The target is a cardiolipin synthase N-terminal domain-containing protein from Actinomycetes, possibly a single domain of it: MAQKSWSELSSSQQRTIIVVGAVEVVLTLAAWRDLASRPAAGIRGPKAAWALATLVQPVGPVAYFALGRR

The starting design was a 78-residue minibinder: PSAAETFAAVIVLIHYYFLEELLDIIIEEELEEAGEEGDEEVKEEKKKEYLSIATPLLYYQFLFLYDFVEFFIENNNN

Predicted starting complex, target first:
Amino acid sequence: MAQKSWSELSSSQQRTIIVVGAVEVVLTLAAWRDLASRPAAGIRGPKAAWALATLVQPVGPVAYFALGRR
Amino acid sequence: PSAAETFAAVIVLIHYYFLEELLDIIIEEELEEAGEEGDEEVKEEKKKEYLSIATPLLYYQFLFLYDFVEFFIENNNN
Repeated sequence: MAQKSWSELSSSQQRTIIVVGAVEVVLTLAAWRDLASRPAAGIRGPKAAWALATLVQPVGPVAYFALGRR
Repeated sequence: PSAAETFAAVIVLIHYYFLEELLDIIIEEELEEAGEEGDEEVKEEKKKEYLSIATPLLYYQFLFLYDFVEFFIENNNN
């Protein structure tokens, strides 16, 4: 498949990719901030396991919020 | 470099940077519970261990993001 450089993308394509990336980063950081702010007793399982599991896209941060907090 | 490679690399680097910060916090908490607070050698060994687990996960993240961007570009031409 032909690969395009960043400059070969339309402004609409660039904006969409940036927005998707920004949303994903914000979700991950929100999950990690929440994880860091809670005591271990407030987390289902080891904190380190959730920190690492949140890296698994696309569901990692959502899984933390859905399943990781007590 | 392609747009997919650039995007995936940037996102992964952001995750790596913040993961290192988070791991520092988590490991300090673990050491405090174990009575080993302030032992930098133990802290660095645990950090190395967690980062070795993180490496394949970050590689998976890179591949996932790369494929996402390639799929998006091929299906959106405007």

The site was largely helical and hydrophobic. The binder's first helix ran from target Lys4 past Val25 and Trp32 to Lys47, and its second returned along target Leu52, Leu55 and Gln57 toward Ile17 and Gln13. All structures and effects on binding described here were computed, and none was tested by experiment. Each round mutated the baseline, meaning the best binder so far.

## Round 1: Ile11Tyr and Tyr66Ala

Ile11Tyr with Tyr66Ala ranked far worse than the start. Ile11 had rested against target Gly21 and Val25; the bulkier tyrosine left the glycine and hydrogen-bonded to target Glu24, which lost its bond to binder His15. Ala66 gave up a hydrogen bond to target Gln3, and binder Ala3 lost its backbone bond to target Lys4. Either mutation could have been responsible.

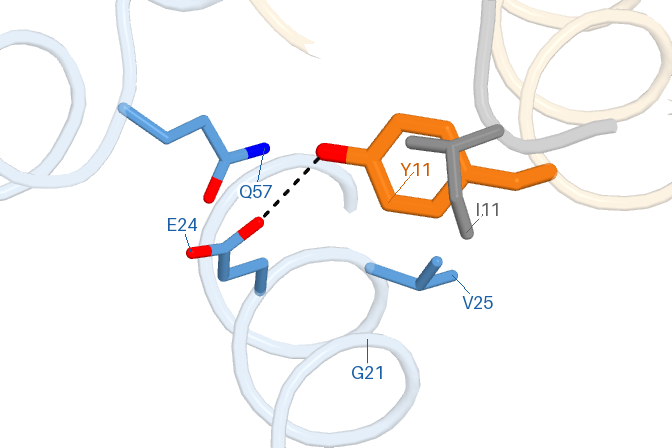
Ile11Tyr near target Gly21, Glu24 and Val25, with the old side chain gray, the new one orange and target residues blue. The close-ups each come from a single predicted structure, whose polar contacts are dashed; only those that persist from model to model count as bonds in the text.

## Round 2: Asn77Pro

Asn77Pro was superior by the score and became the baseline. Both residues only grazed target Gln13, so the contacts did not explain the gain. Proline may have stiffened the binder's terminal loop.

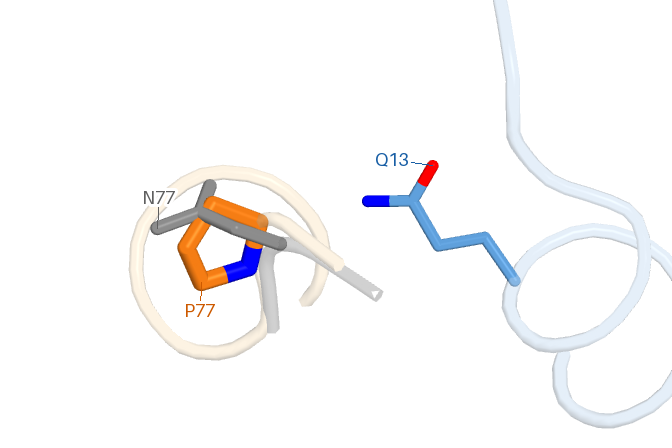
Asn77Pro beside target Gln13.

## Round 3: Ile73Leu

Ile73Leu was predicted to be neutral and was not kept. Leucine preserved the packing against target Leu9 and also reached Gln13, a small difference between two hydrophobic side chains of equal size.

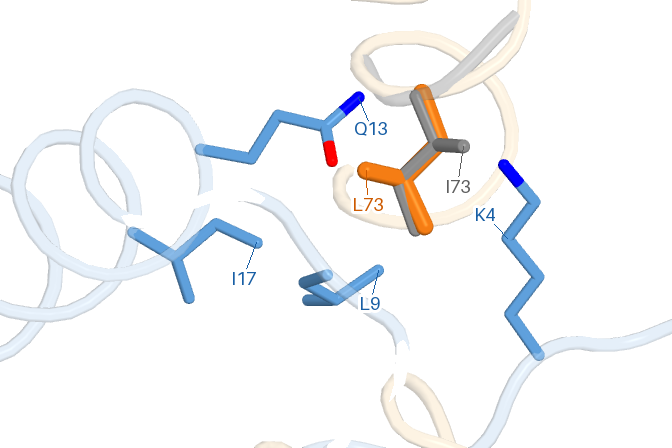
Ile73Leu among target Lys4, Leu9, Gln13 and Ile17.

## Round 4: Ile53Phe and Pro77Arg

Together, Ile53Phe and Pro77Arg were predicted to destabilize the complex. Isoleucine had packed against target Leu52, which the phenylalanine ring hardly met. Arginine, like proline, only brushed target Gln13. Poorer packing, a looser loop or both may have contributed.

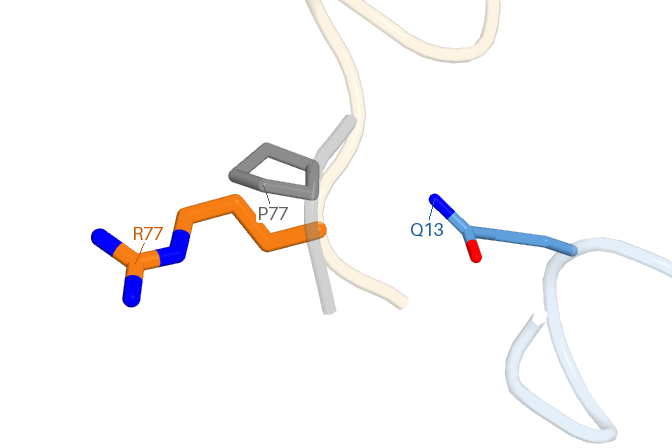
Pro77Arg next to target Gln13.

## Round 5: Leu19Ala and Glu29Lys

The design carrying Leu19Ala and Glu29Lys was expected to be a much weaker binder. Ala19 still touched target Trp32. Lys29 bonded to the backbone of target Ala36, but replaced a salt bridge to target Lys47 with a pairing of like charges. Binder Tyr60 and Gln61 also lost hydrogen bonds to the target backbone. Repulsion was a plausible cause, although neither mutation was tried alone.

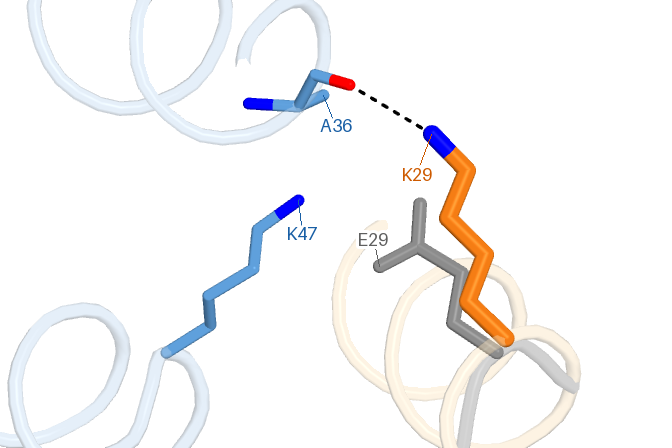
Glu29Lys with target Ala36 and Lys47.

## Round 6: Ala3Trp and Pro77Asn

Ala3Trp with the reversion Pro77Asn was far inferior by the score. Ala3 had nestled against target Ser5, Trp6 and Leu9, bonded backbone to backbone with target Lys4. Tryptophan reached target Ile17 and still bonded to Lys4, but without that backbone pairing. Asn77 also bonded to target Lys4, yet removing the favorable proline may have added to the cost.

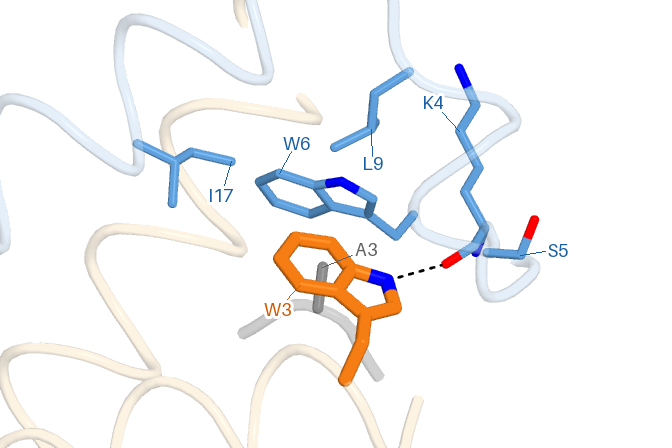
Ala3Trp among target Lys4, Ser5, Trp6, Leu9 and Ile17.

## Round 7: Ala3Arg

On its own, Ala3Arg was predicted to be strongly deleterious. Arginine lay against target Lys4, Trp6 and Leu9, but a different hydrogen bond again replaced the backbone pairing. Farther away, binder Ile14 and Gln61 lost contacts. A small residue here probably let the two backbones approach closely.

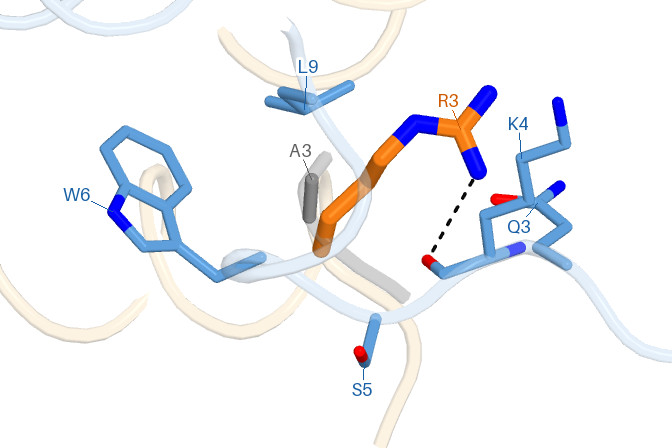
Ala3Arg near target Lys4, Trp6 and Leu9.

## Round 8: Ile73Thr

Ile73Thr ranked level with the baseline, which was retained. The smaller, more polar threonine still met target Leu9, suggesting that this contact did not require a fully hydrophobic side chain.

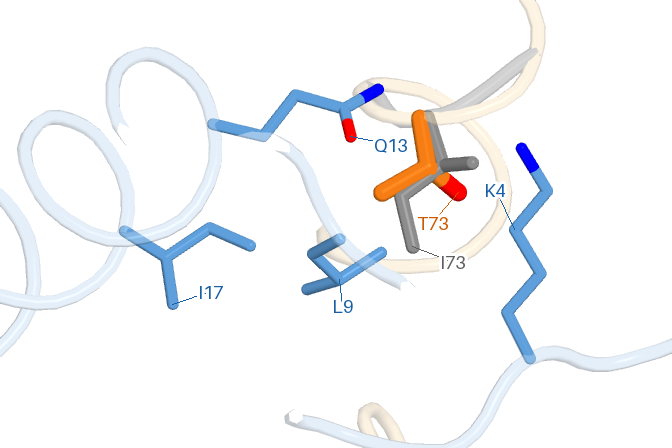
Ile73Thr with target Lys4, Leu9, Gln13 and Ile17.

## Round 9: Pro1Glu and Ile11Thr

Pro1Glu plus Ile11Thr was predicted to be neutral, and neither was carried forward. Binder residue 1 skimmed target Ser5 in both forms. Thr11 traded packing against target Gly21 and Val25 for glancing contact with target Glu24 and Val25, so that packing appeared dispensable.

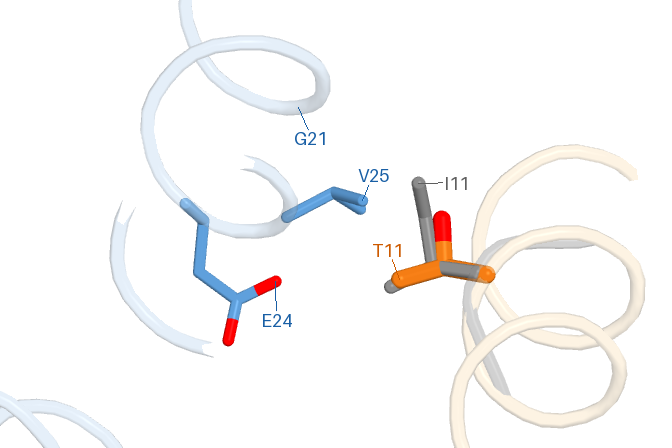
Ile11Thr beside target Gly21, Glu24 and Val25.

## Round 10: Tyr60Pro and Pro77Asn

Combining Tyr60Pro and Pro77Asn was predicted to destabilize the complex greatly. Tyr60 had leaned on target Val56 and hydrogen-bonded to the backbone of target Gln57. Proline did neither and, lacking an amide hydrogen, may have disturbed the helix. Asn77 bonded to target Lys4, but this reversion also undid an earlier gain.

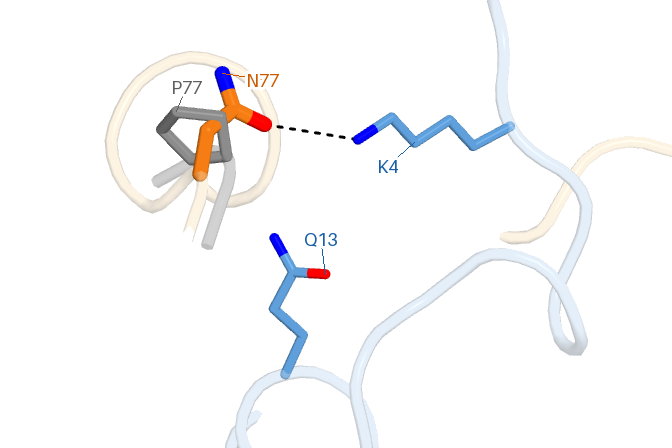
Pro77Asn near target Lys4 and Gln13.

## Round 11: Leu58His

Leu58His left the ranking about unchanged and was set aside. Histidine took over leucine's contact with target Leu55. Binder Leu19 and Tyr60 gained contacts while binder Ile14 and Gln61 lost some, perhaps an even exchange.

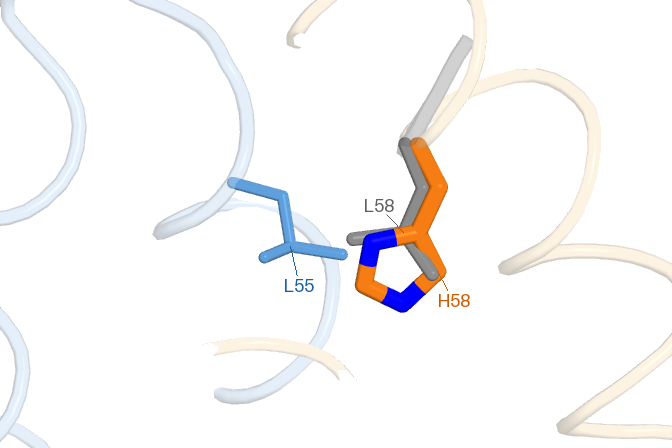
Leu58His beside target Leu55.

## Round 12: Leu65Asp and Ile73Leu

Leu65Asp with Ile73Leu ranked better, and both entered the baseline. Leu73 again added target Gln13 to its contact with Leu9. Because that mutation had been neutral alone, the gain seemed to depend on Asp65. The contacts did not explain it: aspartate gave up leucine's packing against target Gln57 and sat near the like charge of target Glu24.

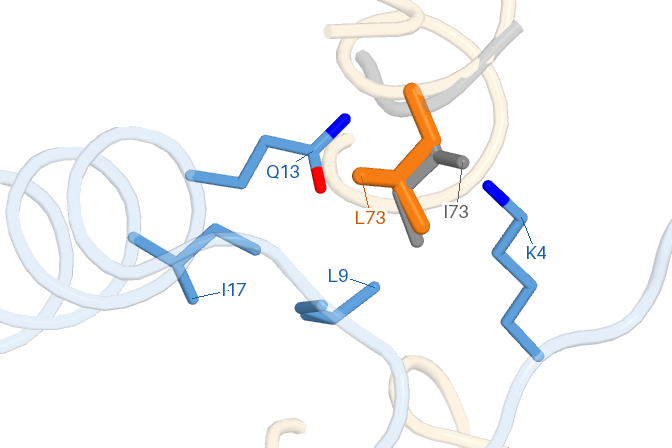
Ile73Leu near target Lys4, Leu9, Gln13 and Ile17.

## Round 13: His15Phe

His15Phe was inferior to the new baseline by the score. Histidine had touched target Val25, Thr28 and Leu55 and hydrogen-bonded to the threonine. Phenylalanine added target Glu24 and Trp32 but could not make that bond, while binder Gln61 formed one to target Glu24. The nonpolar ring may have been poorly matched to its polar surroundings.

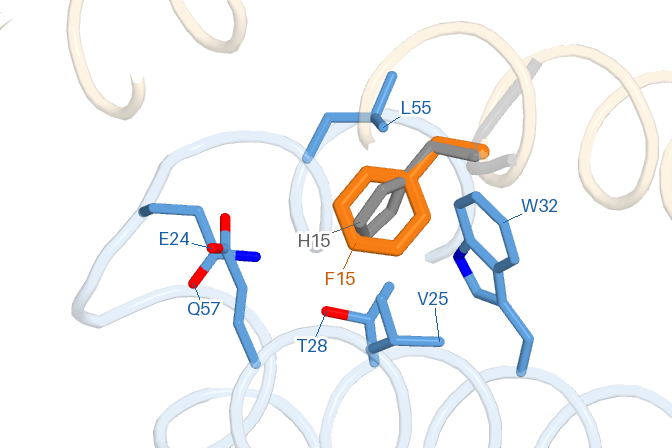
His15Phe among target Glu24, Val25, Thr28, Trp32 and Leu55.

## Round 14: Phe64His

Phe64His was predicted to be neutral, so the baseline stood. Phenylalanine had covered target Gln57 and Pro58, whereas histidine scarcely reached the glutamine, and binder Tyr60 lost its contacts too. Why these losses cost so little was unclear.

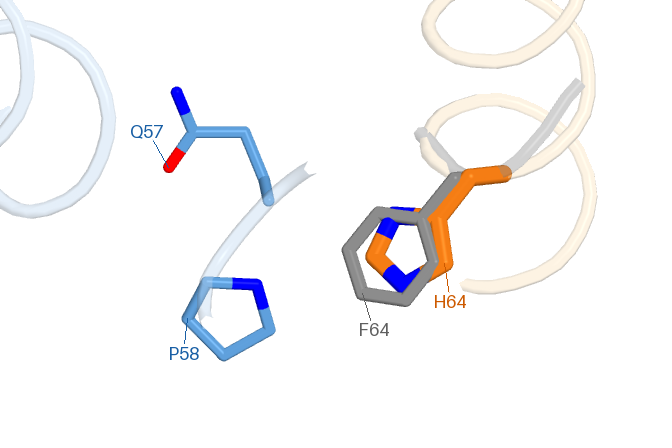
Phe64His with target Gln57 and Pro58.

## Round 15: His15Phe and Phe64His

Pairing His15Phe with Phe64His was expected to give a weaker binder. Phe15 again exchanged the bond to target Thr28 for broader packing, and binder Gln61 again bonded to target Glu24. His64 touched target Gln57 but not Pro58. The two single mutations pointed to Phe15 as the likely cause.

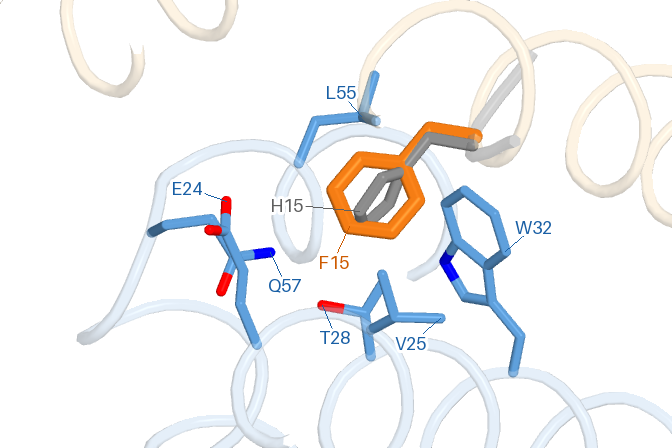
His15Phe near target Glu24, Thr28, Trp32 and Gln57.

## Round 16: Ala3Lys and Leu58Met

Ala3Lys with Leu58Met ranked much worse. Methionine preserved the contact with target Leu55, whereas lysine lost both the backbone bond to target Lys4 and the packing against target Trp6. Although not isolated here, Lys3 fitted the pattern of the other large residues at that position.

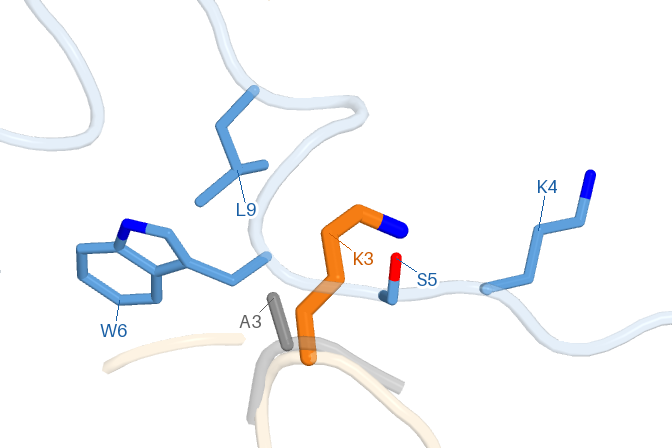
Ala3Lys beside target Lys4, Ser5, Trp6 and Leu9.

## Round 17: His15Phe and Gln61Val

His15Phe with Gln61Val was predicted to be beneficial, and the pair joined the baseline. Phe15 lacked histidine's hydrogen bond but spread across target Glu24, Val25, Thr28, Trp32, Leu55 and Gln57. Binder Gln61 had touched target Gln57 and bonded to the backbone of target Leu55; valine simply packed against that leucine.

Since His15Phe alone had ranked worse, Val61 made the difference, perhaps by giving the ring room and a nonpolar neighbor. Valine was never tried alone, so it might also have helped independently.

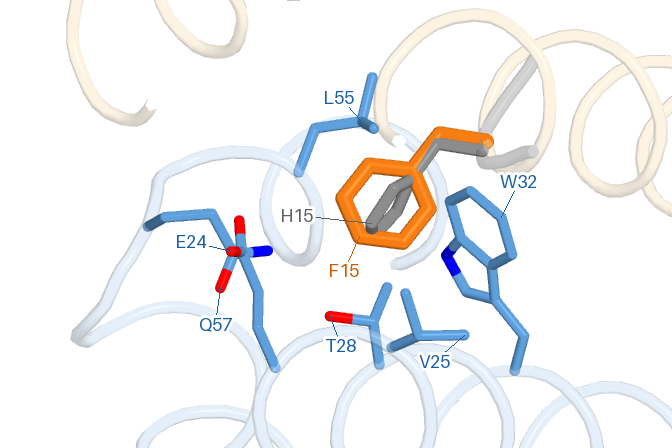
His15Phe with target Glu24, Val25, Thr28, Trp32, Leu55 and Gln57.

## Round 18: Phe18Ala and Glu74Ala

Phe18Ala plus Glu74Ala was about equal by the score and was not adopted. Ala18 stayed on target Trp32 but lost target Leu29, and binder residue 74 had no lasting contact in either form. Binder Tyr66 gained a hydrogen bond to target Gln3, possibly offsetting the missing ring.

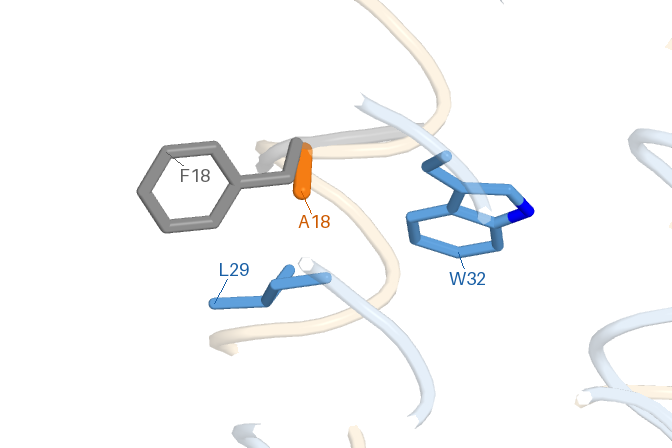
Phe18Ala next to target Leu29 and Trp32.

## Round 19: Phe64Trp and Leu73Phe

Phe64Trp and Leu73Phe together were predicted to be highly deleterious. Trp64 remained on target Gln57 and Pro58, while Phe73 kept target Leu9 and exchanged Gln13 for Ile17. These contacts hardly accounted for so large a drop, though either larger side chain may have crowded the interface.

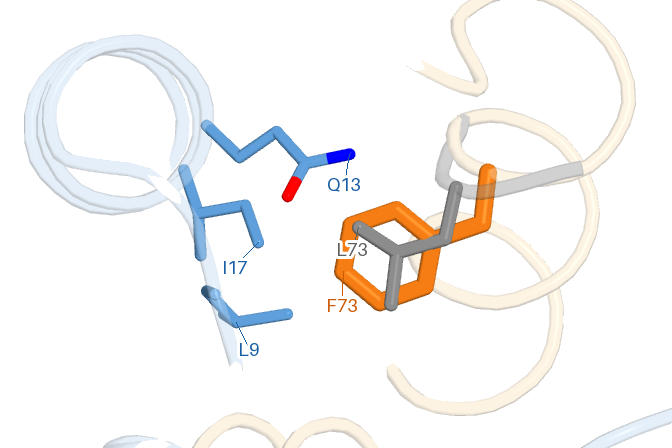
Leu73Phe among target Leu9, Gln13 and Ile17.

## The final design and what the target wants

The best design came from round 17: PSAAETFAAVIVLIFYYFLEELLDIIIEEELEEAGEEGDEEVKEEKKKEYLSIATPLLYYVFLFDYDFVEFFLENNPN

It carried His15Phe, Gln61Val, Leu65Asp, Ile73Leu and Asn77Pro, and ranked far better than the start, with a confidently predicted interface.

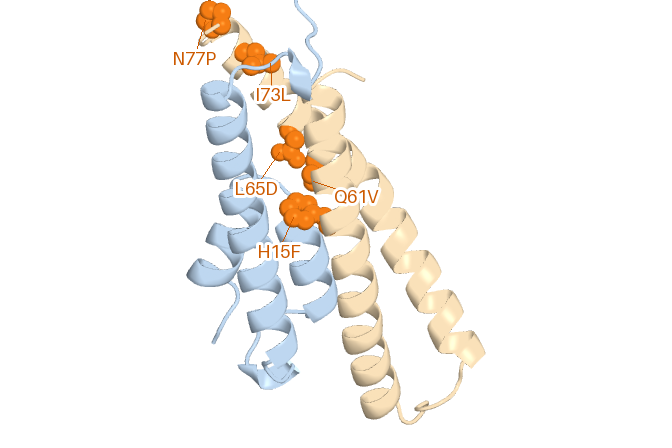
The final complex, with the target pale blue, the binder pale orange and side chains that differ from the start as orange spheres.

The predictions favored a broad hydrophobic face, with binder Phe15 against target Val25, Thr28, Trp32 and Leu55, provided that binder Val61 accompanied it. Binder Phe7, Leu22, Leu57, Phe68 and Phe72 supplied further packing but were never varied. At one end, the models preferred a small residue, binder Ala3, paired with the backbone of target Lys4. At the other, they appeared to favor acidic binder Glu29 opposite target Lys47. They also favored binder Pro77 and, alongside Leu73, Asp65, for reasons the contacts left open.

Binder positions 11, 18, 58, 64 and 73 tolerated certain smaller or more polar residues. The predictions argued most clearly against a large side chain at binder position 3 and against Phe15 while Gln61 remained. On the less certain evidence of paired mutations, they also disfavored a positive charge at binder position 29, proline within the helix at 60, and added aromatic bulk at 11, 53, 64 or 73.